Side-chain substitutions in a minibinder against Brucella invasion protein B homolog

The target is invasion protein B homolog BruAb1_0366 from Brucella abortus biovar 1: ASLPGGASTLQETYQDWTVSCQSQKDTTACVMRQEQSSAQTGQRVLTAELRNVAGGKVDGVLLMPFGLDLAKGASLKIDDTAGPNLTFSTCLPQGCLAPVSFDAKQVAALKSGTNINVTTTALSPSQPVAFKISLKGFGAALDRIQALTK

The starting binder has 86 residues: SNGEIKLFLTLDAYKEMIKELIREGEYELLLPIHRNLLIVKDSIETGKFYPLLRVAGGNLDEVEEFKYKHFKLLEPVEEFLRRASQ

Co-folded model of the target and the binder:
């Protein structure tokens, strides 16, 4: 598939989600990304980067701050509905990564939902630490990726 | 300060906190930090982080710098813990 006008790259924003695509040799790859920053410091707190996968699934990663208990993983809810539990795989200079996969039923919930609620555990004191990922524009962003990569 | 490990948004800030814990002899706080660092070391040694870098849009040219930075974070923690256990 090719991008509009034969462009090699595309970036479009759908409310709280940004679609980024790159086209090379008639192959187009797209991701959708949300970055949340501290209102106090302006520094990045969480990044979610997701992509469309065959079978109506969505895969990606969450990038979260240092200081979390990696052995305890992360627990997700789509609004009040249980989502996947995640294992931290590594940390980069930008933060610690947890891969995420959503099956088709969970993707449907994401398209109709308001937030992904992420619960992690701090290293010390060992307490829950919560993050929210807005789903405003998620459906439109995913639909766009699917249209661009047909 | 009071035995807490807060969240850190940059590697540099996290690294400085770890250095301070070593300087202060905070053995009990460095144990869970070491456990976290070993999880990252395992990802490097097994190559499991490469697919994650590509999915997250990471720059593969930074792989050697990532390994070096992690080693520089891990080495002083392990040295402290080794000496403190003697």
């Amino acid at each position: 598939a090719s991008l509009p006008g034969g462009a090699s790259t595309l970036q479009e924003t759908y409310q709280d989600w940004t679609v980024s695509c790159q086209s090379q040799k008639d192959t187009t790859a797209c991701v959708m990304r949300q970055e949340q920053s501290s209102a106090q410091t302006g520094q990045r707190v969480l990044t979610a980067e997701l992509r469309n996968v065959a079978g109506g699934k969505v895969d990606g990663v969450l990038l979260m701050p240092f200081g979390l208990d990696l052995a305890k993983g992360a627990s997700l809810k789509i609004d009040d509905t249980a989502g996947p539990n995640l294992t931290f795989s590594t940390c980069l200079p930008q933060g610690c990564l947890a891969p995420v996969s959503f099956d088709a039923k969970q993707v449907a919930a994401l398209k109709s939902g308001t937030n992904i609620n992420v619960t992690t555990t701090a290293l010390s004191p060992s307490q829950p630490v919560a993050f929210k990922i807005s789903l405003k524009g998620f459906g439109a962003a995913l639909d766009r990726i699917q249209a661009l990569t047909k | 300060s009071n035995g807490e490990i807060k969240l850190f948004l940059t590697l540099d800030a996290y690294k400085e906190m770890i250095k301070e814990l070593i300087r202060e002899g905070e053995y009990e706080l460095l144990l869970p930090i070491h456990r976290n660092l070993l999880i990252v070391k395992d990802s490097i040694e097994t190559g499991k982080f490469y697919p994650l870098l590509r999915v997250a849009g990471g720059n593969l040219d930074e792989v050697e710098e990532f390994k070096y930075k992690h080693f520089k974070l891990l080495e002083p923690v392990e040295e402290f813990l080794r000496r403190a256990s003697q």

The site is largely hydrophobic, made up of the target's P65 to L70 segment, a strand surface including V61, S89 to L92, L97 and P99, and loops around P93 and L123. The binder covers it with an N-terminal loop, helix 2 and the loop that follows, helped by helices 1 and 3. Every structure and every effect on binding described here comes from computation, not experiment.

The first step is I5Q+N36L. Binder I5, in the N-terminal loop, grazes target S124, while N36 on helix 2 hydrogen-bonds to the backbone of target L68 and L70 and rests against L70 and L123. The variant is predicted to associate far less readily than the start, and it cannot be placed reliably on the target. Leucine cannot make those hydrogen bonds, a plausible cause, although I5Q may share the blame.

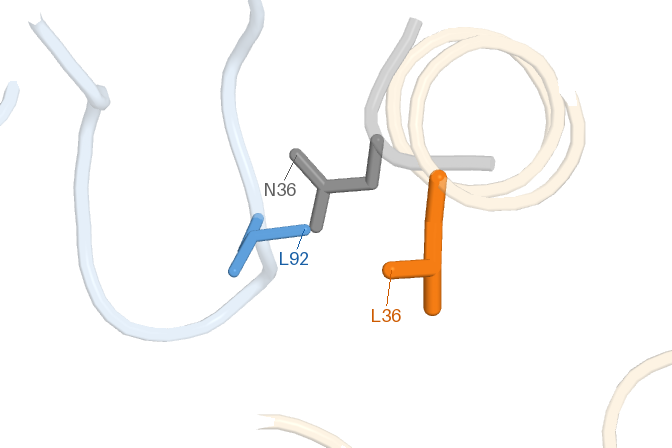
N36L near target L92, with the old binder overlaid on the new pose, the old side chain gray, the new one orange and the target blue. Here and below, any dashes link polar atoms that lie close in one sampled model; the text goes by what most predictions agree on, which may be fewer bonds.

Next comes V40Y, at a helix 2 valine lying against target T90 and C91. With this substitution, binding would be expected to suffer. The tyrosine reaches target L70, C91 and C96, and several other contacts rearrange, suggesting that the ring is too bulky here.

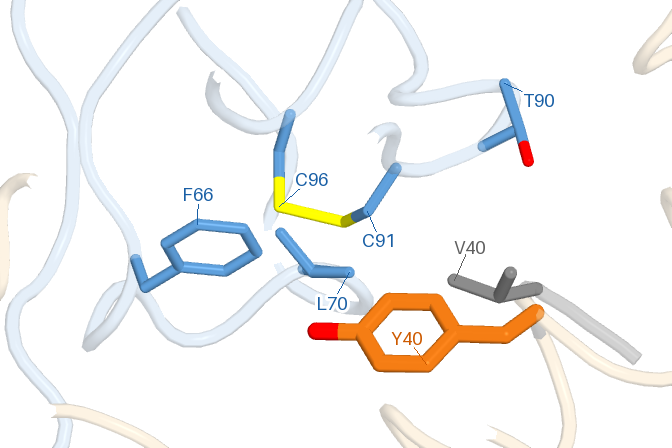
V40Y with target F66, L70, T90, C91 and C96.

L11F+F49I changes a helix 1 leucine touching target F66 and P93, and a loop phenylalanine touching target T90. Modelled binding rises, and this becomes the best design so far. Binder F11 lies against target F66, and I49 against target L92. Pairing two aromatic rings may help, but neither substitution can be credited alone.

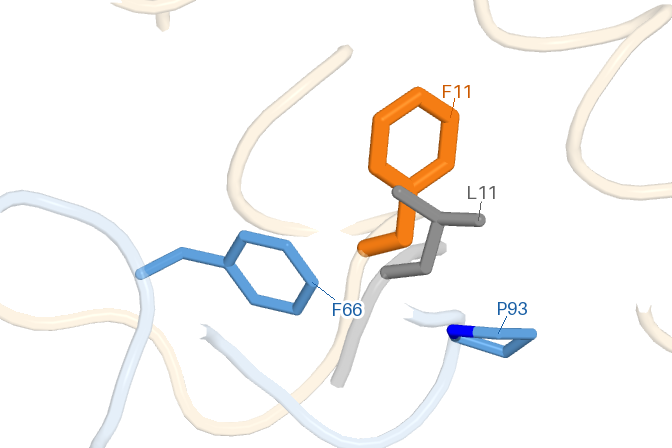
L11F with target F66 and P93.

On that background, L9G removes a loop side chain that contacts target Q43, V45 and P65. The variant is predicted to associate slightly more readily, and the glycine is carried forward. It only brushes the target, around Q43, F66 and P93, so the contacts do not explain the gain.

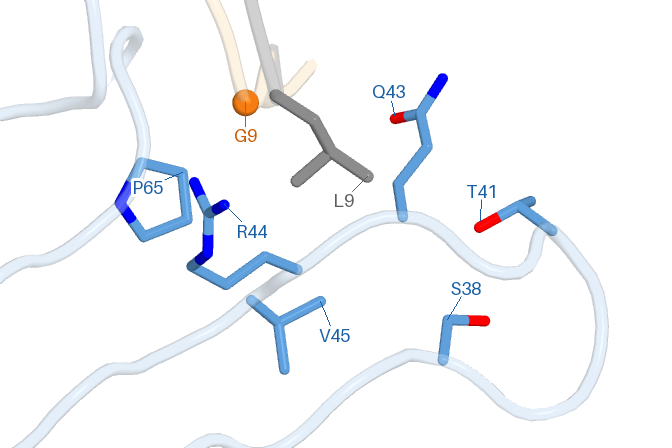
L9G with target Q43, R44, V45 and P65.

G9S+G58S puts serines at that lightly touching glycine and at another loop glycine with no lasting target contact. Binding would be expected to stay about the same. Binder S9 hydrogen-bonds to target Q43 and S58 to target Q94, but such bonds may only replace ones made with water. Both glycines stay.

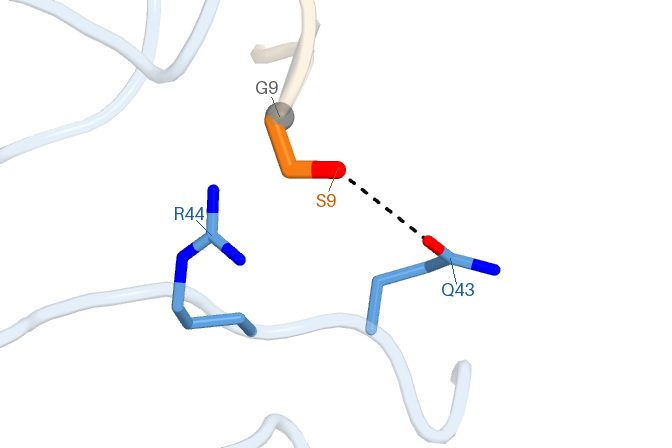
G9S with target Q43 and R44.

In helix 1, Y14F+K15E alters a tyrosine resting on target F66 and a lysine that makes no steady contact. Predicted binding holds about level, and the pair is not kept. Binder F14 touches target F66 and G67, while E15 remains uninvolved, so the tyrosine hydroxyl looks dispensable.

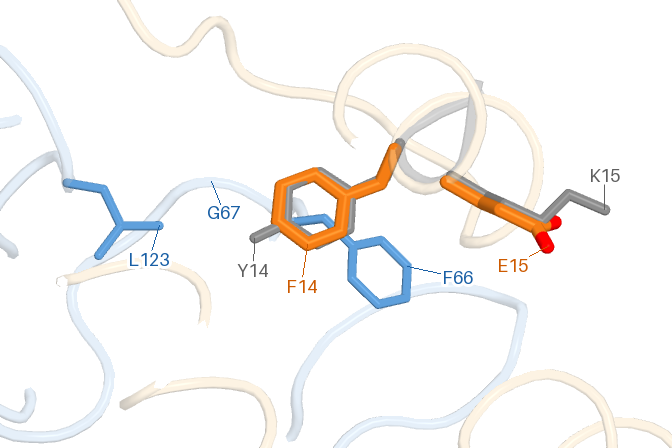
Y14F+K15E with target F66, G67 and L123.

L52K+A56K falls in the loop after helix 2, where L52 contacts target L97 and A56 skims target L92. The variant is predicted to associate about as readily as the best design so far, which stands. Binder K52 disengages, but K56 meets target Q94 and binder Y50 settles on target T90 and L92, perhaps compensating.

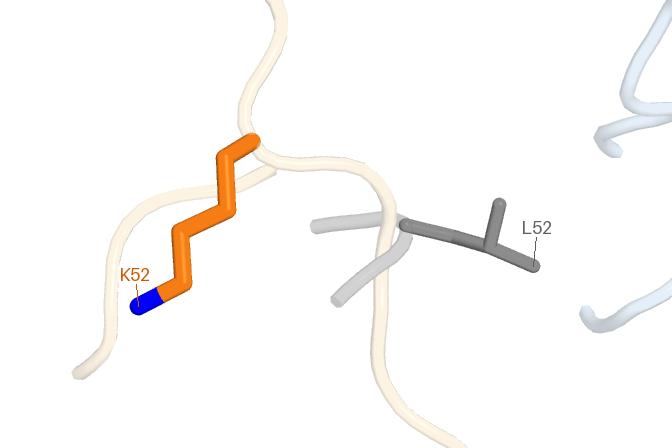
L52K, with the old binder overlaid on the new pose and no target residue near enough to draw.

I49S replaces the loop isoleucine lying against target L92. The expected effect on binding is negligible, and I49 stays. The serine makes no steady contact and binder S43 lets go of target T90, yet binder Y50 picks up target S89 and P99. This loop seems able to cover the strands in more than one way.

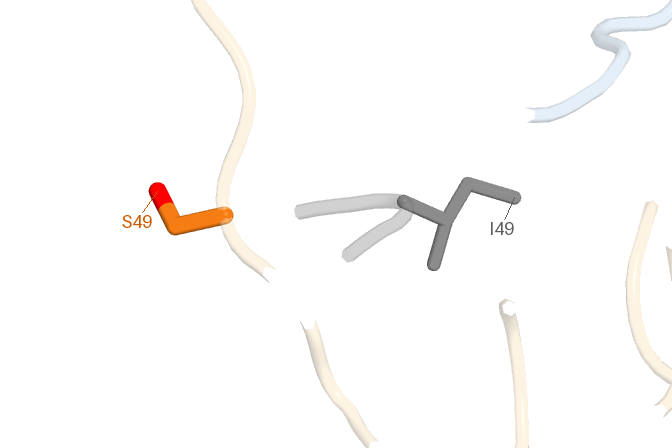
I49S, with the old binder overlaid on the new pose and no target residue within drawing range.

Near the binder's N terminus, E4L changes a glutamate that leans on target P125. Computed binding holds steady, so E4 remains. Leucine leans on the same proline, suggesting that this contact does not depend on charge.

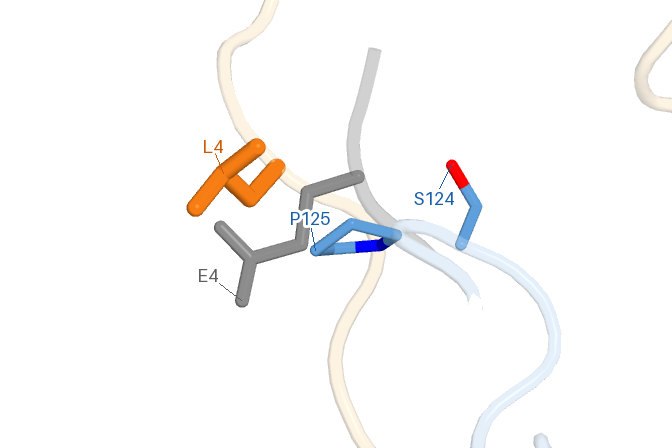
E4L with target S124 and P125.

E4Q+G9H revisits the glutamate on target P125 and the glycine that grazes target Q43 and R44. The variant is predicted to associate about as readily as the best design so far and is set aside. Binder Q4 keeps the proline contact, while H9 lies along target Q43, R44, V45 and P65 and hydrogen-bonds with R44. Binder S43 loses its bond to target T90, which may offset this, or contacts at this edge may simply be worth little.

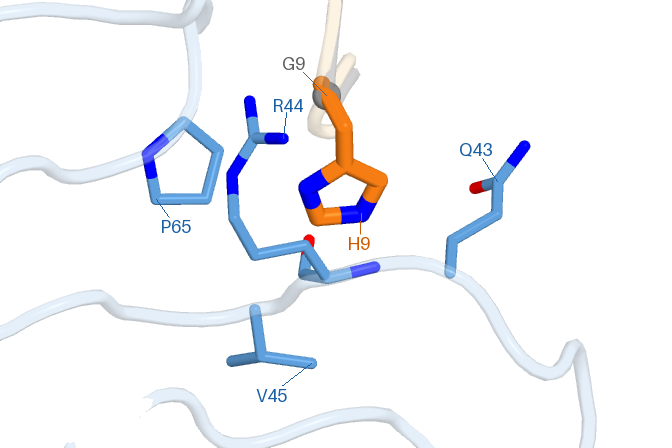
G9H with target Q43, R44, V45 and P65.

N36F puts a ring in place of the helix 2 asparagine that bonds to the backbone of target L68 and L70. Binding would be expected to weaken, and N36 stays. The phenylalanine contacts target L70, F88, T90 and C91, but the hydrogen bonds are gone and the pose shifts. Added hydrophobic surface apparently cannot replace a polar partner for that backbone.

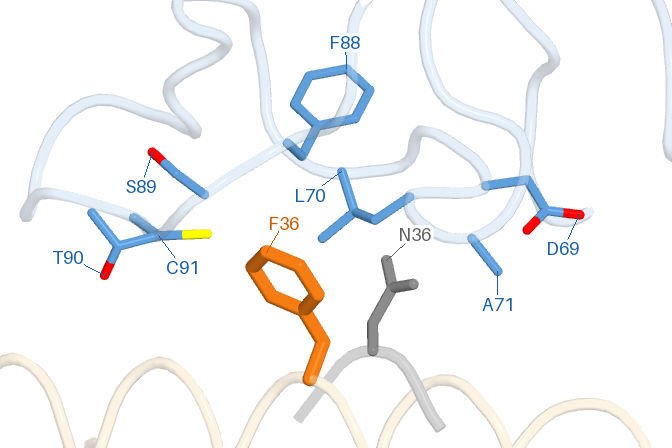
N36F with target D69 to A71 and F88 to C91.

L52F enlarges the loop leucine that touches target L97. Modelled binding rises slightly, and F52 joins the best design so far. The ring spans target V61, S89, L97 and P99, probably covering this mostly nonpolar patch more fully than leucine does.

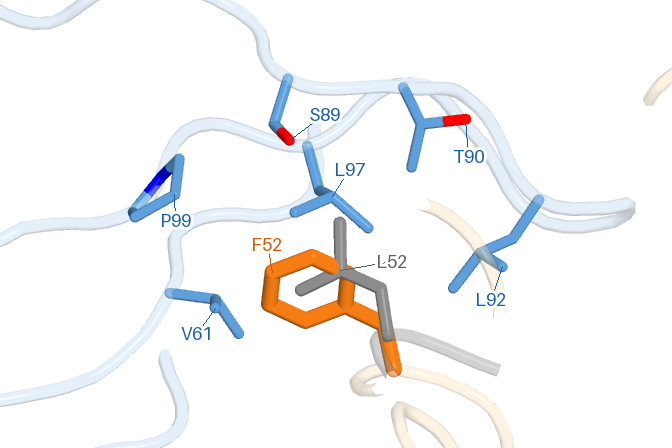
L52F with target V61, S89, T90, L92, L97 and P99.

T10L+K48S changes two loop residues in glancing contact, T10 with target F66 and P93, and K48 with target S89 and T90. The variant is predicted to associate about as readily as the best design so far and is not adopted. Both new side chains still only skim the surface, which likely explains the indifference.

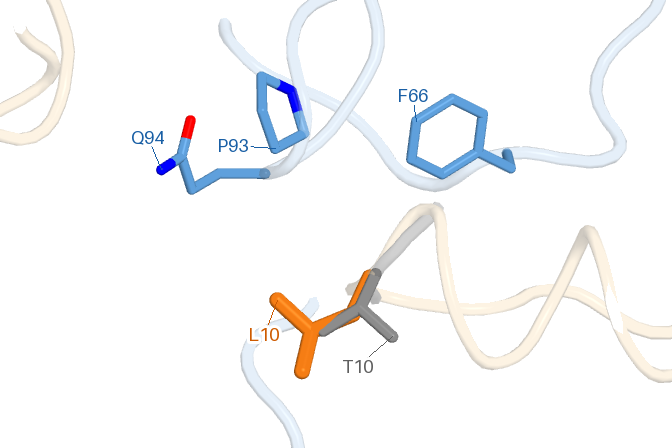
T10L with target F66, P93 and Q94.

S43L+F52Y alters the helix 2 serine that hydrogen-bonds to target T90, along with the ring covering target V61, S89, L97 and P99. With both made, binding would be expected to weaken, so neither is kept. Binder L43 meets target F88 and S89, while Y52 leaves its patch for target R51. The larger residue at 43 may displace the following loop, though the two effects are not separated.

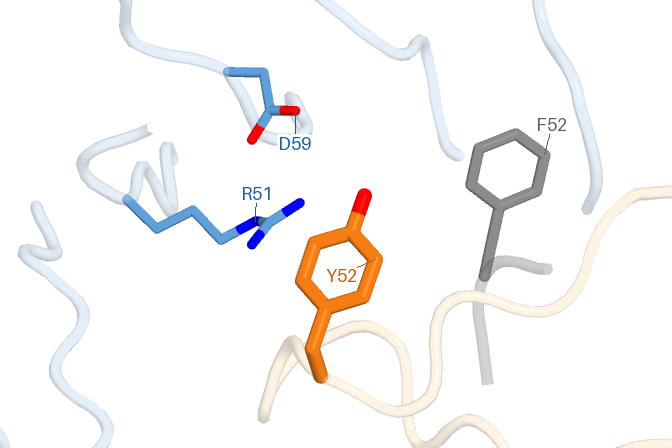
F52Y with target R51 and D59, the old binder overlaid on the new pose.

M17W replaces a helix 1 methionine that has no steady contact with the target. Predicted binding is about level, and M17 stays. The tryptophan reaches target S124, but the binder's N-terminal loop trades old contacts for new ones, apparently to no net benefit.

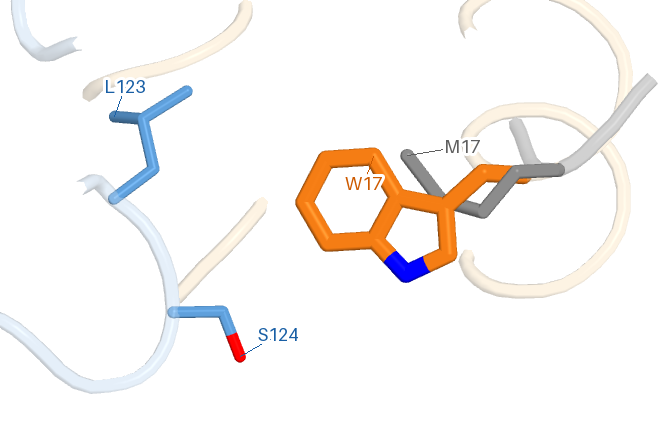
M17W with target L123 and S124.

N36D+F52Y changes the asparagine bonded to the backbone of target L68 and L70, and the phenylalanine on the patch around target L97. The variant is predicted to associate about as readily as the best design so far and does not replace it. Binder D36 keeps the bond to target L70 despite the like charge of nearby target D69, and Y52 covers target V61, S89, T90, L92 and L97. Tyrosine can evidently fit, which points to S43L as the likelier cause of the drop with S43L+F52Y.

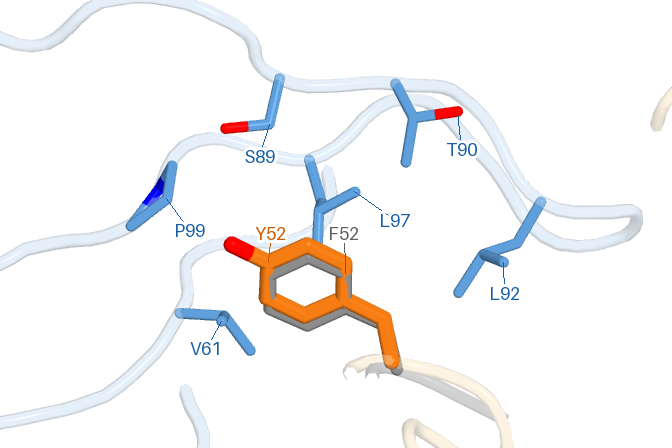
F52Y with target V61, S89, T90, L92, L97 and P99.

The best design overall carries L9G+L11F+F49I+L52F and is predicted to bind far better than the start: SNGEIKLFGTFDAYKEMIKELIREGEYELLLPIHRNLLIVKDSIETGKIYPFLRVAGGNLDEVEEFKYKHFKLLEPVEEFLRRASQ

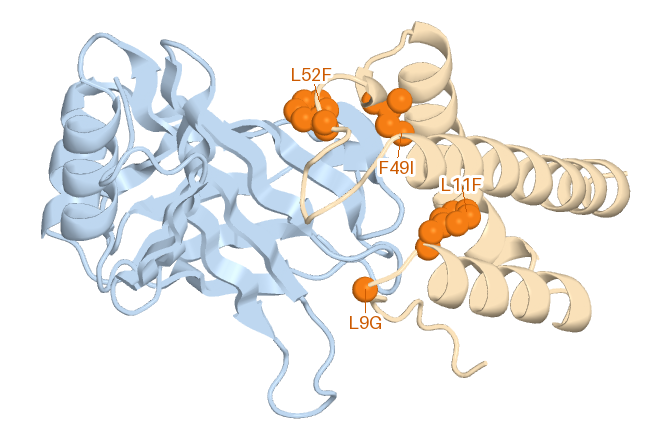
The whole final complex, with the target pale blue, the binder pale orange and the side chains that differ from the start as orange spheres.

For this target, the predictions favor a short polar residue at binder position 36, asparagine or possibly aspartate, that can hydrogen-bond to the target backbone at L70. Its helix 2 neighbours are best left small, with valine at 40 against target C91 and serine at 43 against target T90. Hydrophobic contacts surround these: binder L7, F11 and Y14 gather around target P65 to L68, and the binder's own F66 covers target C91 to P93. Binder F11 and I49 are favored as a pair, although position 49 also tolerates serine. Phenylalanine at 52, over target V61, L97 and P99, has a slight edge on leucine, as does glycine at 9.

The things to avoid are a hydrophobic residue at binder position 36, a large ring at 40 and probably added bulk at 43. Extra hydrogen bonds or packing at the margins, around target Q43, Q94 and S124, bring no clear predicted gain.